The target is a YdaT family toxin protein from Serratia fonticola. Its binding site is mostly helical, with a short stretch of loop, and mixes aromatic and aliphatic side chains with lysines and arginines.

Target sequence: MEFKHEELCAELEGWAAKAGWKLVTEKITAQHVARGGVLLKSLGGVTNADEFDRTLGYNKLFIQRSFREDSAVYRNKAKLLADAVLSALPAESREKLINPKSVNYLAAMAIRDFSVAITAVLLGCGDAAQKLNRVTDAVHALIPITQQLIS

The binder is a nanobody, starting from this sequence: QVQLQESGGGLVQPGGSLRLSCAASGDITDNVNFGWYRQAPGHQRELVAVKTGESYSGYTESVKGRFTISRDNARKMVYLQMNSLKPEDTAVYYCNAEVYSGSFWDARADDYWGQGTQVTVSS

Folding the sequences together gives this model.
Amino acid sequence: MEFKHEELCAELEGWAAKAGWKLVTEKITAQHVARGGVLLKSLGGVTNADEFDRTLGYNKLFIQRSFREDSAVYRNKAKLLADAVLSALPAESREKLINPKSVNYLAAMAIRDFSVAITAVLLGCGDAAQKLNRVTDAVHALIPITQQLIS
Amino acid sequence: QVQLQESGGGLVQPGGSLRLSCAASGDITDNVNFGWYRQAPGHQRELVAVKTGESYSGYTESVKGRFTISRDNARKMVYLQMNSLKPEDTAVYYCNAEVYSGSFWDARADDYWGQGTQVTVSS
């Protein structure tokens, strides 16, 4: 499955917004170094807290510039980091990019949307109807997949 | 405050060689990445080579196998060895330094550029 650069950027930023850039940077760094990459500095074996913090800051900004700046320089750096980012992403985000119409991805979305909607109904939230509409959309996304399995 | 000065440009025949030098001075941290860029008339500035950290060297496809970037930290120099030069390599060549500083929450990167050196490859 092919995905666009912009889709990877969106998943990365969404992940960082939820989990924080510290965790995101650590996980991407680990994947990049494990793949033999040398663009990000290894965090393993760094025991000085100030050195660790500076190294993490370097890696964070390197990743951010690579995916945020719109130039050939940074697009190329993003390409070199892309496999590490993809491997570090949460499984749901990675599946969205690689296999967005898989049964597993669509089922996980439907289960999550159902849980959120039922909680909103039980708590009397003002947006409960909107959340229930998302469940309907998630079910409709699954129907074509079941037709493929049957046929 | 980082200053970059390119040298070594000039006129050369096709198939010839030049070595560009970039002298770096000022407040250079250990976290610096260097690059060479070029700009031909009527074109956008394009990447030629990068030296990211101590270990990684990357090249644009059109110069792979012909150009070599290197750095000498003791002398604060960055080099671009250009072999088998072609007329399409004619451009102003710029040295770039990407200087990283700060800690996790206040990290920043500053780009510094030299004034450029002209390379002309003509038959």
């Amino acid at each position: 499955m092919e995905f666009k650069h912009e889709e990877l950027c969106a998943e990365l930023e969404g992940w960082a917004a939820k989990a924080g850039w510290k965790l995101v940077t650590e996980k991407i760094t680990a994947q990049h170094v494990a793949r033999g990459g040398v663009l990000l500095k290894s965090l393993g074996g760094v025991t000085n807290a100030d050195e660790f913090d500076r190294t993490l800051g370097y890696n964070k900004l390197f990743i951010q510039r690579s995916f945020r700046e719109d130039s050939a320089v940074y697009r190329n750096k993003a390409k070199l980091l892309a496999d590490a980012v993809l491997s570090a992403l949460p499984a749901e985000s990675r599946e969205k990019l690689i296999n967005p119409k898989s049964v597993n991805y669509l089922a996980a979305m439907a289960i999550r949307d159902f849980s959120v909607a039922i909680t909103a109904v039980l708590l009397g939230c003002g947006d409960a109807a909107q959340k229930l509409n998302r469940v309907t959309d998630a079910v409709h996304a699954l129907i074509p997949i079941t037709q493929q399995l049957i046929s | 405050q980082v200053q970059l000065q390119e040298s070594g440009g000039g006129l050369v025949q096709p198939g010839g060689s030049l070595r560009l030098s970039c002298a770096a001075s000022g407040d250079i941290t250990d976290n610096v990445n260097f690059g060479w860029y070029r700009q031909a008339p009527g074109h956008q500035r394009e990447l030629v080579a990068v030296k990211t950290g101590e270990s990684y060297s990357g090249y644009t496809e059109s110069v792979k196998g012909r150009f070599t970037i290197s750095r000498d930290n003791a002398r604060k120099m960055v080099y671009l060895q250009m072999n088998s030069l072609k007329p399409e390599d004619t451009a102003v060549y710029y040295c770039n330094a990407e200087v990283y500083s700060g800690s996790f929450w206040d990290a920043r990167a500053d780009d510094y550029w030299g004034q450029g050196t002209q390379v002309t490859v003509s038959s």

All structures here are predicted, and every outcome is computed from the modelled interface rather than measured. Residues are numbered sequentially along each chain, not by an antibody scheme. Each mutant is made from, and compared with, the baseline, meaning the best design so far.

The first mutant carries Tyr100→Asp in CDR3, where the tyrosine rests against target Tyr58, Leu61 and Phe62. The substitution is predicted to be deleterious. No reliable pose emerges, plausibly because a short, charged side chain cannot cover this hydrophobic patch.

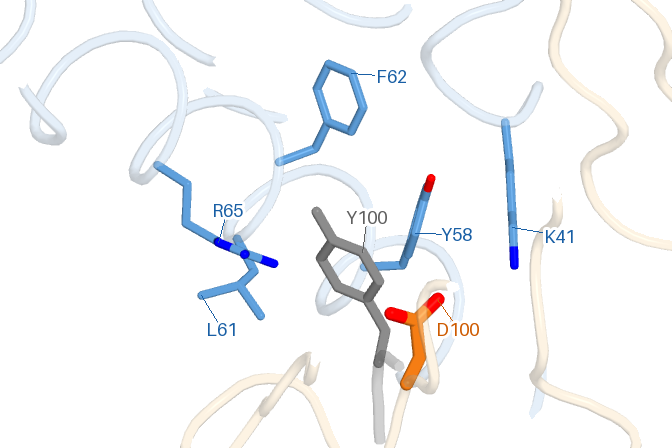
Binder Tyr100→Asp near target Tyr58, Leu61 and Phe62, with the old side chain gray, the new one orange and target residues blue. Here and below, any dashes link polar atoms that lie close in one sampled model; some don't hold up in repeat predictions, and the text doesn't count them.

Tyr100→Phe alters the same ring and comes with Asn33→Leu in CDR1, where the asparagine hydrogen-bonds to target Tyr58. This mutant is predicted to bind more weakly. Phe100 keeps the tyrosine's partners, while Leu33 trades the hydrogen bond for contact with target Phe62, and CDR2 loses some packing. The missing hydrogen bond may contribute, though neither substitution is tested alone.

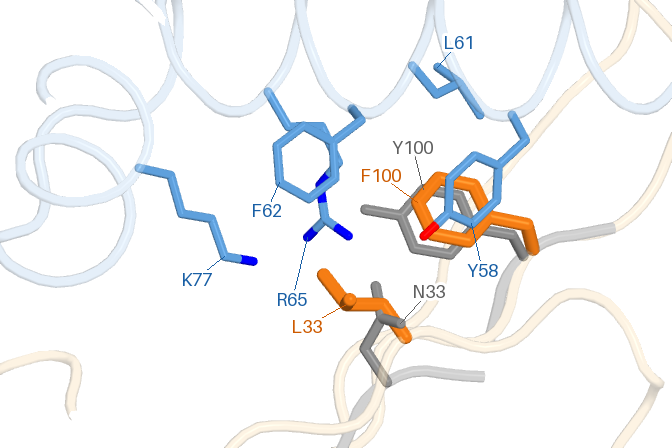
Binder Tyr100→Phe and Asn33→Leu near target Tyr58, Leu61 and Phe62.

Next, Gly58→Ser changes a CDR2 position with no steady target contact, and Ala109→Pro replaces a CDR3 residue lying against target Leu61 and Arg65. The pair is expected to reduce affinity sharply. The complex cannot be modelled with confidence; proline's restricted backbone may distort CDR3, but the serine could also be responsible.

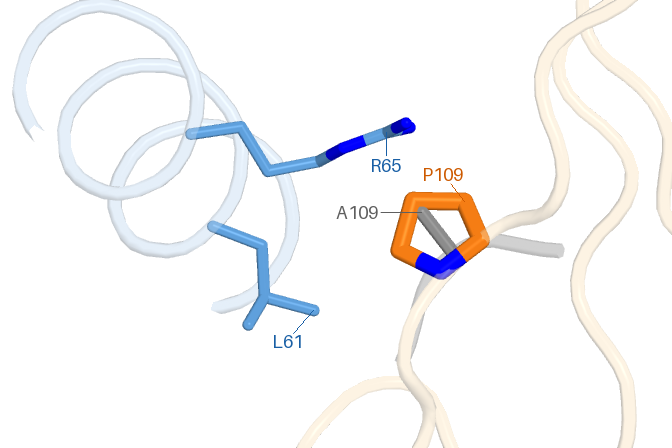
Binder Ala109→Pro beside target Leu61 and Arg65.

Phe104→His and Asp111→Tyr both fall in CDR3. Phe104 nestles among target Trp21, Lys22, Leu56, Gly57 and Lys60, while Asp111 forms a salt bridge with target Arg65. Much weaker binding is predicted, and no dependable pose is found. Histidine is smaller and more polar than phenylalanine, and tyrosine is uncharged, so both interactions probably suffer.

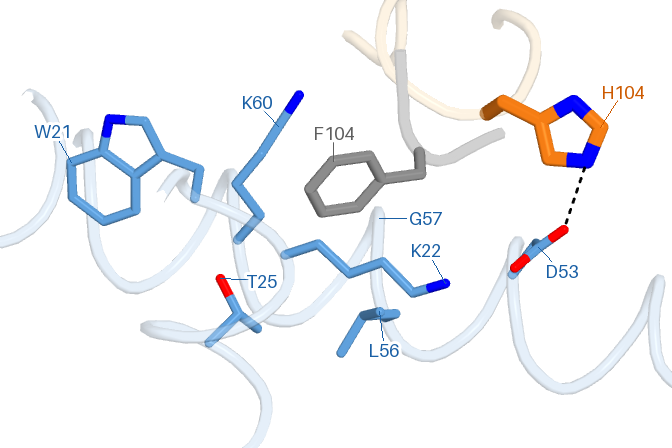
Binder Phe104→His among target Trp21, Lys22, Leu56, Gly57 and Lys60.

Another mutant combines Asn33→Asp with Asp111→Glu, at the positions that bond to target Tyr58 and Arg65, respectively. It is predicted to be deleterious. Both bonds survive, and Glu111 adds a hydrogen bond to target Tyr74, while CDR2 gains a hydrogen bond but sheds some packing. These contacts do not clearly explain the result.

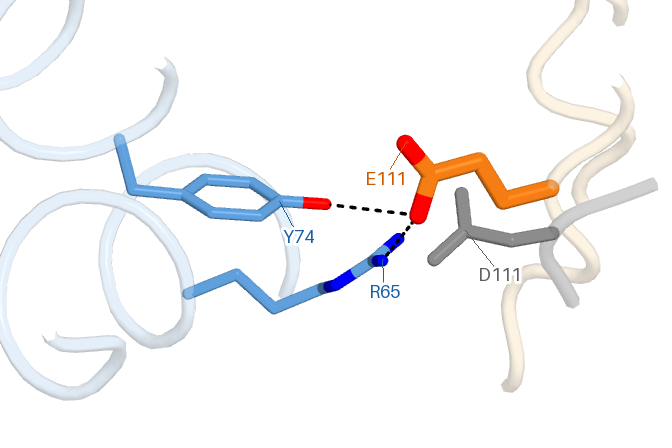
Binder Asp111→Glu beside target Arg65 and Tyr74.

Phe104→Tyr adds a hydroxyl to the ring beside target Trp21, and Asp111→Gln removes the charge facing target Arg65. Together they are expected to reduce affinity. Tyr104 hydrogen-bonds to the backbone of target Lys22 and Gln111 to target Tyr74, but the Trp21 contact and the salt bridge disappear. The new hydrogen bonds apparently do not repay those losses.

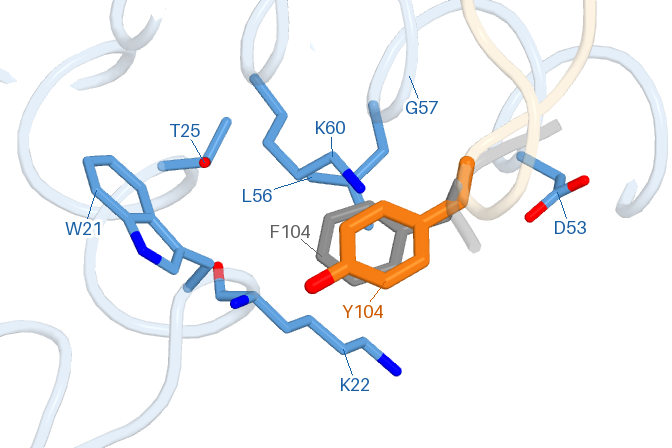
Binder Phe104→Tyr among target Trp21, Lys22, Leu56 and Lys60.

Tyr100→Gly removes the ring lying on target Tyr58, Leu61 and Phe62, while Trp105→Phe changes a CDR3 residue with no consistent partner. The prediction is strongly deleterious, so the starting design remains the baseline. The pose is uncertain. Glycine likely leaves the patch uncovered and loosens the loop, whose shape Trp105 may also support.

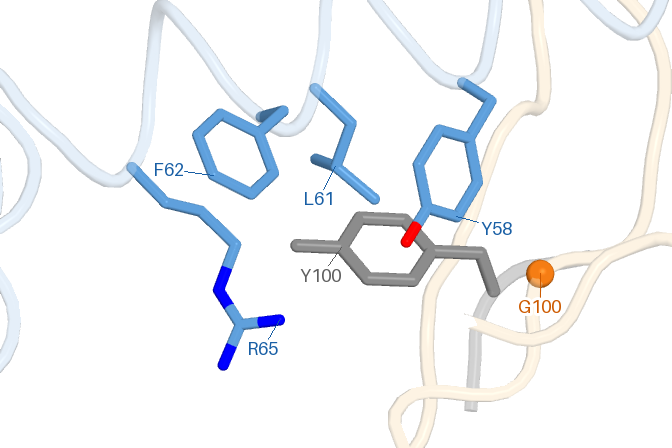
Binder Tyr100→Gly near target Tyr58, Leu61, Phe62 and Arg65.

Asn33→Asp now appears with Glu98→Tyr in CDR3. Asn33 hydrogen-bonds to target Tyr58, and Glu98 forms salt bridges with target Arg65 and Lys77 and a hydrogen bond with target Tyr74. This mutant is predicted to bind more tightly and becomes the baseline.

The pose shifts: Tyr98 lies against target Tyr58 and Phe62, and Asp33 keeps the hydrogen bond while gaining a salt bridge to target Lys41. The backbones of binder Leu47 and Ala109 bond to target Asn76 and Arg65, respectively, and binder Asn31 loses its contacts. Since Asp33 did not reach Lys41 when paired with Glu111, its value may depend on the shifted pose and the aromatic packing that accompanies it.

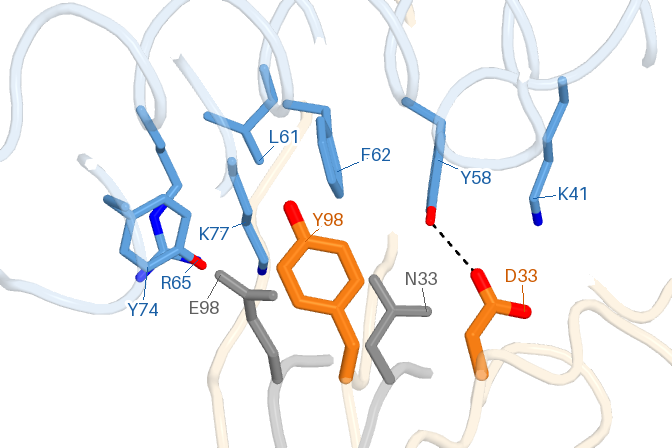
Binder Glu98→Tyr and Asn33→Asp with target Lys41, Tyr58, Phe62, Arg65 and Lys77.

On this baseline, Asp33→His replaces the partner of target Lys41 and Tyr58, and Ala109→Glu enlarges the residue whose backbone bonds to target Arg65. Affinity is expected to fall steeply. Without a trustworthy pose the cause is unclear, but a lost charge pair and crowding at binder position 109 are both plausible.

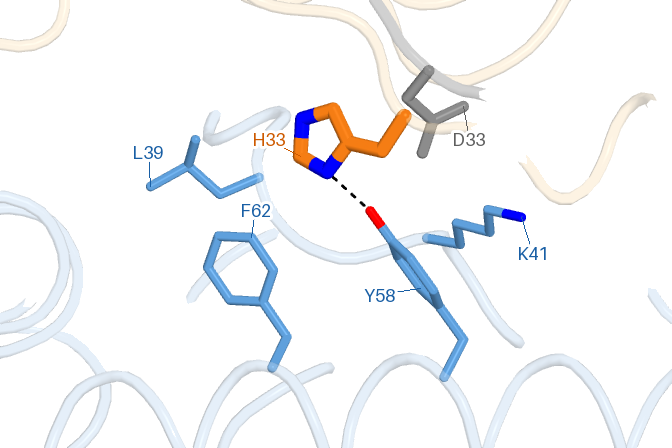
Binder Asp33→His near target Leu39, Lys41, Tyr58 and Phe62.

Asp33→Thr changes that same aspartate, alongside Ser57→Thr at a CDR2 position that only grazes target Val38. The mutant is predicted to bind far more weakly. Thr33 still hydrogen-bonds to target Tyr58, and Thr57 remains peripheral. The evident difference is the missing salt bridge to target Lys41, suggesting that this pose relies on the charge.

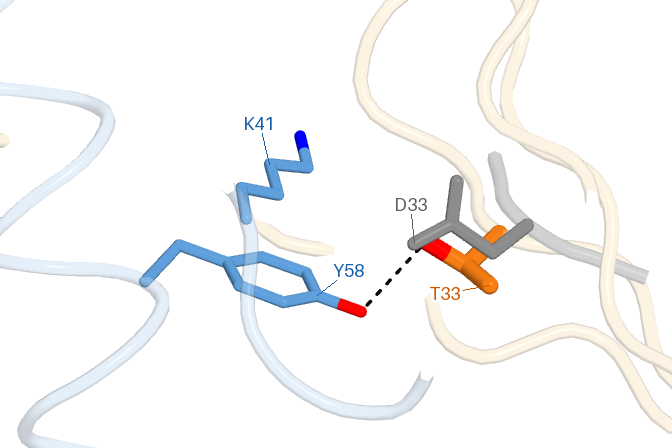
Binder Asp33→Thr beside target Lys41 and Tyr58.

Asp33→Tyr and Tyr100→Trp put larger side chains around target Tyr58, which both old residues touch, with Asp33 also pairing with target Lys41. The combination is predicted to be highly deleterious. No convincing pose results, perhaps because the charge is gone and the bulky rings compete for space.

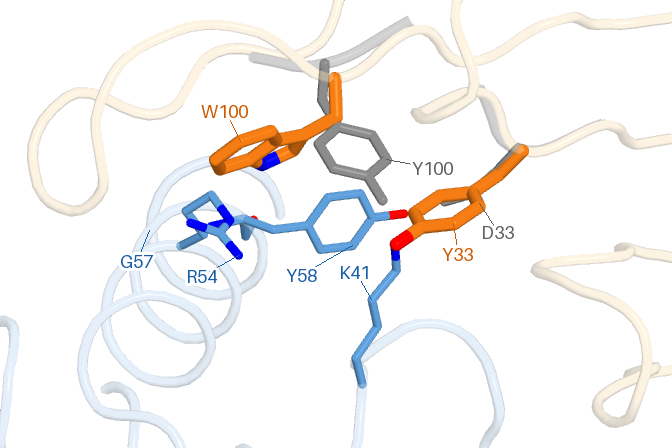
Binder Tyr100→Trp and Asp33→Tyr, laid onto the baseline pose, near target Lys41, Arg54, Gly57 and Tyr58.

Asn31→Trp in CDR1 is combined with Tyr100→Phe. In the baseline, Asn31 has no steady partner and Tyr100 leans on target Tyr58. These substitutions are expected to enhance affinity, and both are carried forward. Trp31 spreads across target Lys41, Arg54, Thr55 and Tyr58, while Phe100 meets target Gly57, Tyr58 and Leu61. A broad indole can cover both a ring and the aliphatic stems of basic residues, which may explain the gain. Phe100 also appeared in a mutant predicted to be weaker, so its own contribution is unresolved.

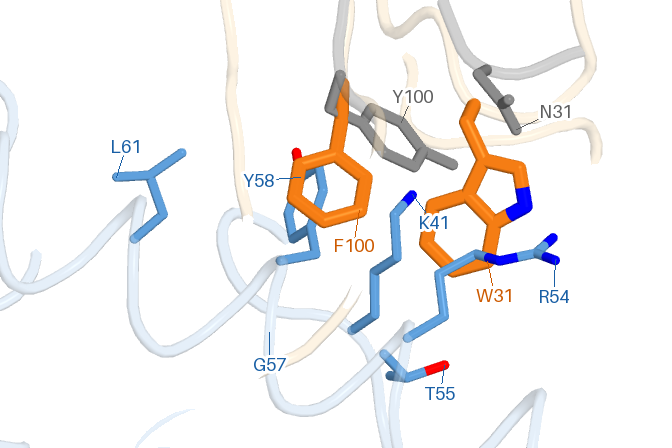
Binder Tyr100→Phe and Asn31→Trp with target Lys41, Arg54, Thr55, Tyr58 and Leu61.

Tyr56→Met is a single substitution in CDR2, where the tyrosine touches target Val38. It is predicted to be beneficial and joins the baseline. Met56 touches the same valine, and elsewhere binder Ser103 gains packing against target Asp53. A flexible side chain may fit the target's loop more easily, though the contacts offer little explanation.

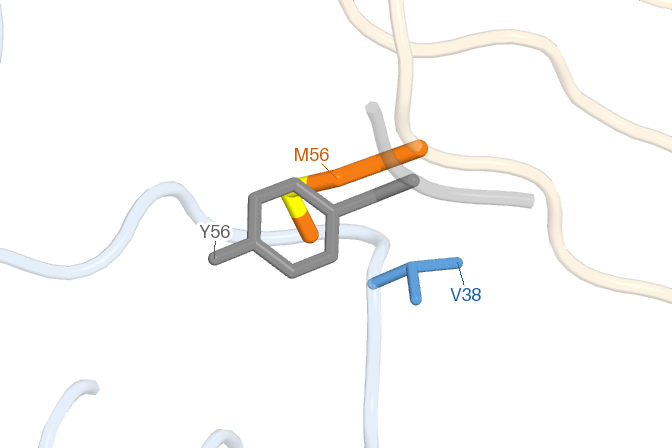
Binder Tyr56→Met beside target Val38.

Ala107→Leu enlarges a CDR3 residue that sits against target Gly57 and Leu61. A large drop in affinity is predicted. Leu107 only brushes target Lys60 and Leu61, binder Ser103 loses target Asp53, and binder Phe104 loses target Trp21, although binder Asp111 gains a salt bridge to target Lys77. Leucine probably does not fit so close to the helix and displaces the loop.

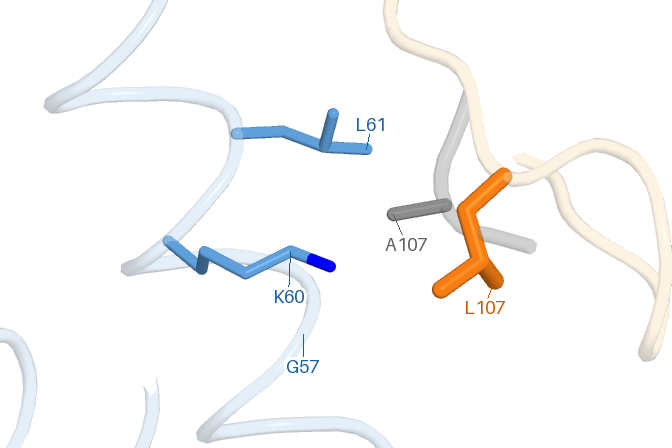
Binder Ala107→Leu near target Gly57, Lys60 and Leu61.

Trp31→Asn and Tyr98→Glu restore two starting residues, replacing the indole on target Lys41, Arg54, Thr55 and Tyr58 and the ring on target Tyr58 and Phe62. This mutant is predicted to bind much more weakly. Glu98 regains its salt bridges and Asn31 hydrogen-bonds to target Lys41, but binder Asp33 loses its bridge to that lysine. Taken together, the aromatic residues appear to be worth more than the polar contacts they replace.

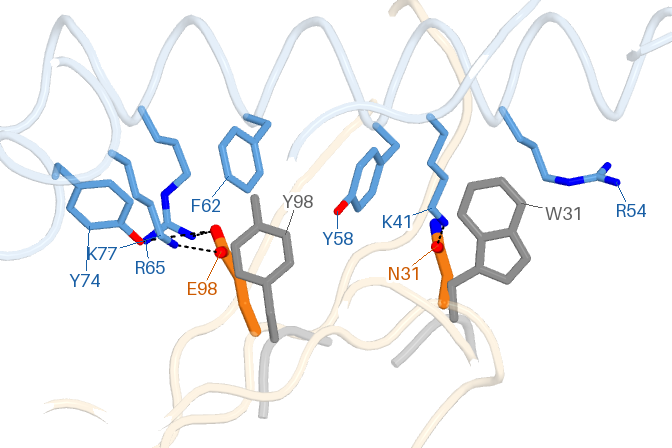
Binder Tyr98→Glu and Trp31→Asn with target Lys41, Arg54, Tyr58, Phe62, Arg65 and Lys77.

The best design overall carries Asn31→Trp, Asn33→Asp, Tyr56→Met, Glu98→Tyr and Tyr100→Phe. Its interface is modelled with confidence, and it is predicted to bind far more tightly than the starting nanobody.

Final sequence: QVQLQESGGGLVQPGGSLRLSCAASGDITDWVDFGWYRQAPGHQRELVAVKTGESMSGYTESVKGRFTISRDNARKMVYLQMNSLKPEDTAVYYCNAYVFSGSFWDARADDYWGQGTQVTVSS

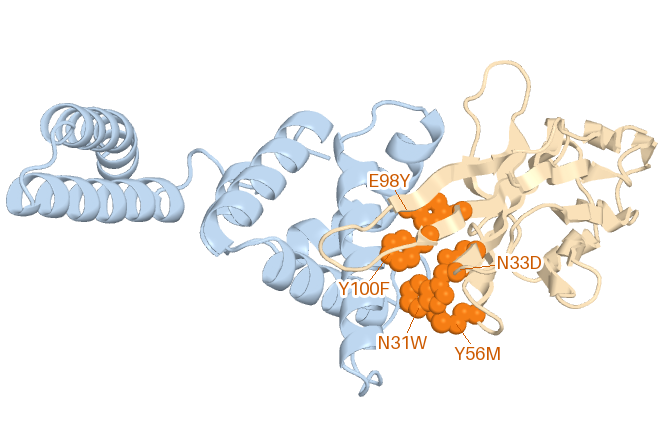
The whole final complex, with the target pale blue, the binder pale orange and side chains that differ from the start as orange spheres.

The predictions favor a binder that surrounds target Tyr58 and its helical neighbors with aromatic side chains: Trp31, Tyr98 and Phe100. They also favor binder Phe104 beside target Trp21, and aspartates at binder positions 33 and 111 facing target Lys41 and Arg65. Methionine is preferred to tyrosine at binder position 56, against target Val38. Most of these preferences come from paired substitutions, so they are best read as a compatible set.

The predictions argue against adding bulk at binder Ala107, removing the ring at position 100, or giving up the charge of Asp33 once it pairs with target Lys41. With less certainty about individual causes, they also discourage more polar rings at binder position 104, proline or glutamate at 109, and replacing Asp111. Extra hydrogen bonds or salt bridges are not expected to help when they come at the cost of close hydrophobic packing.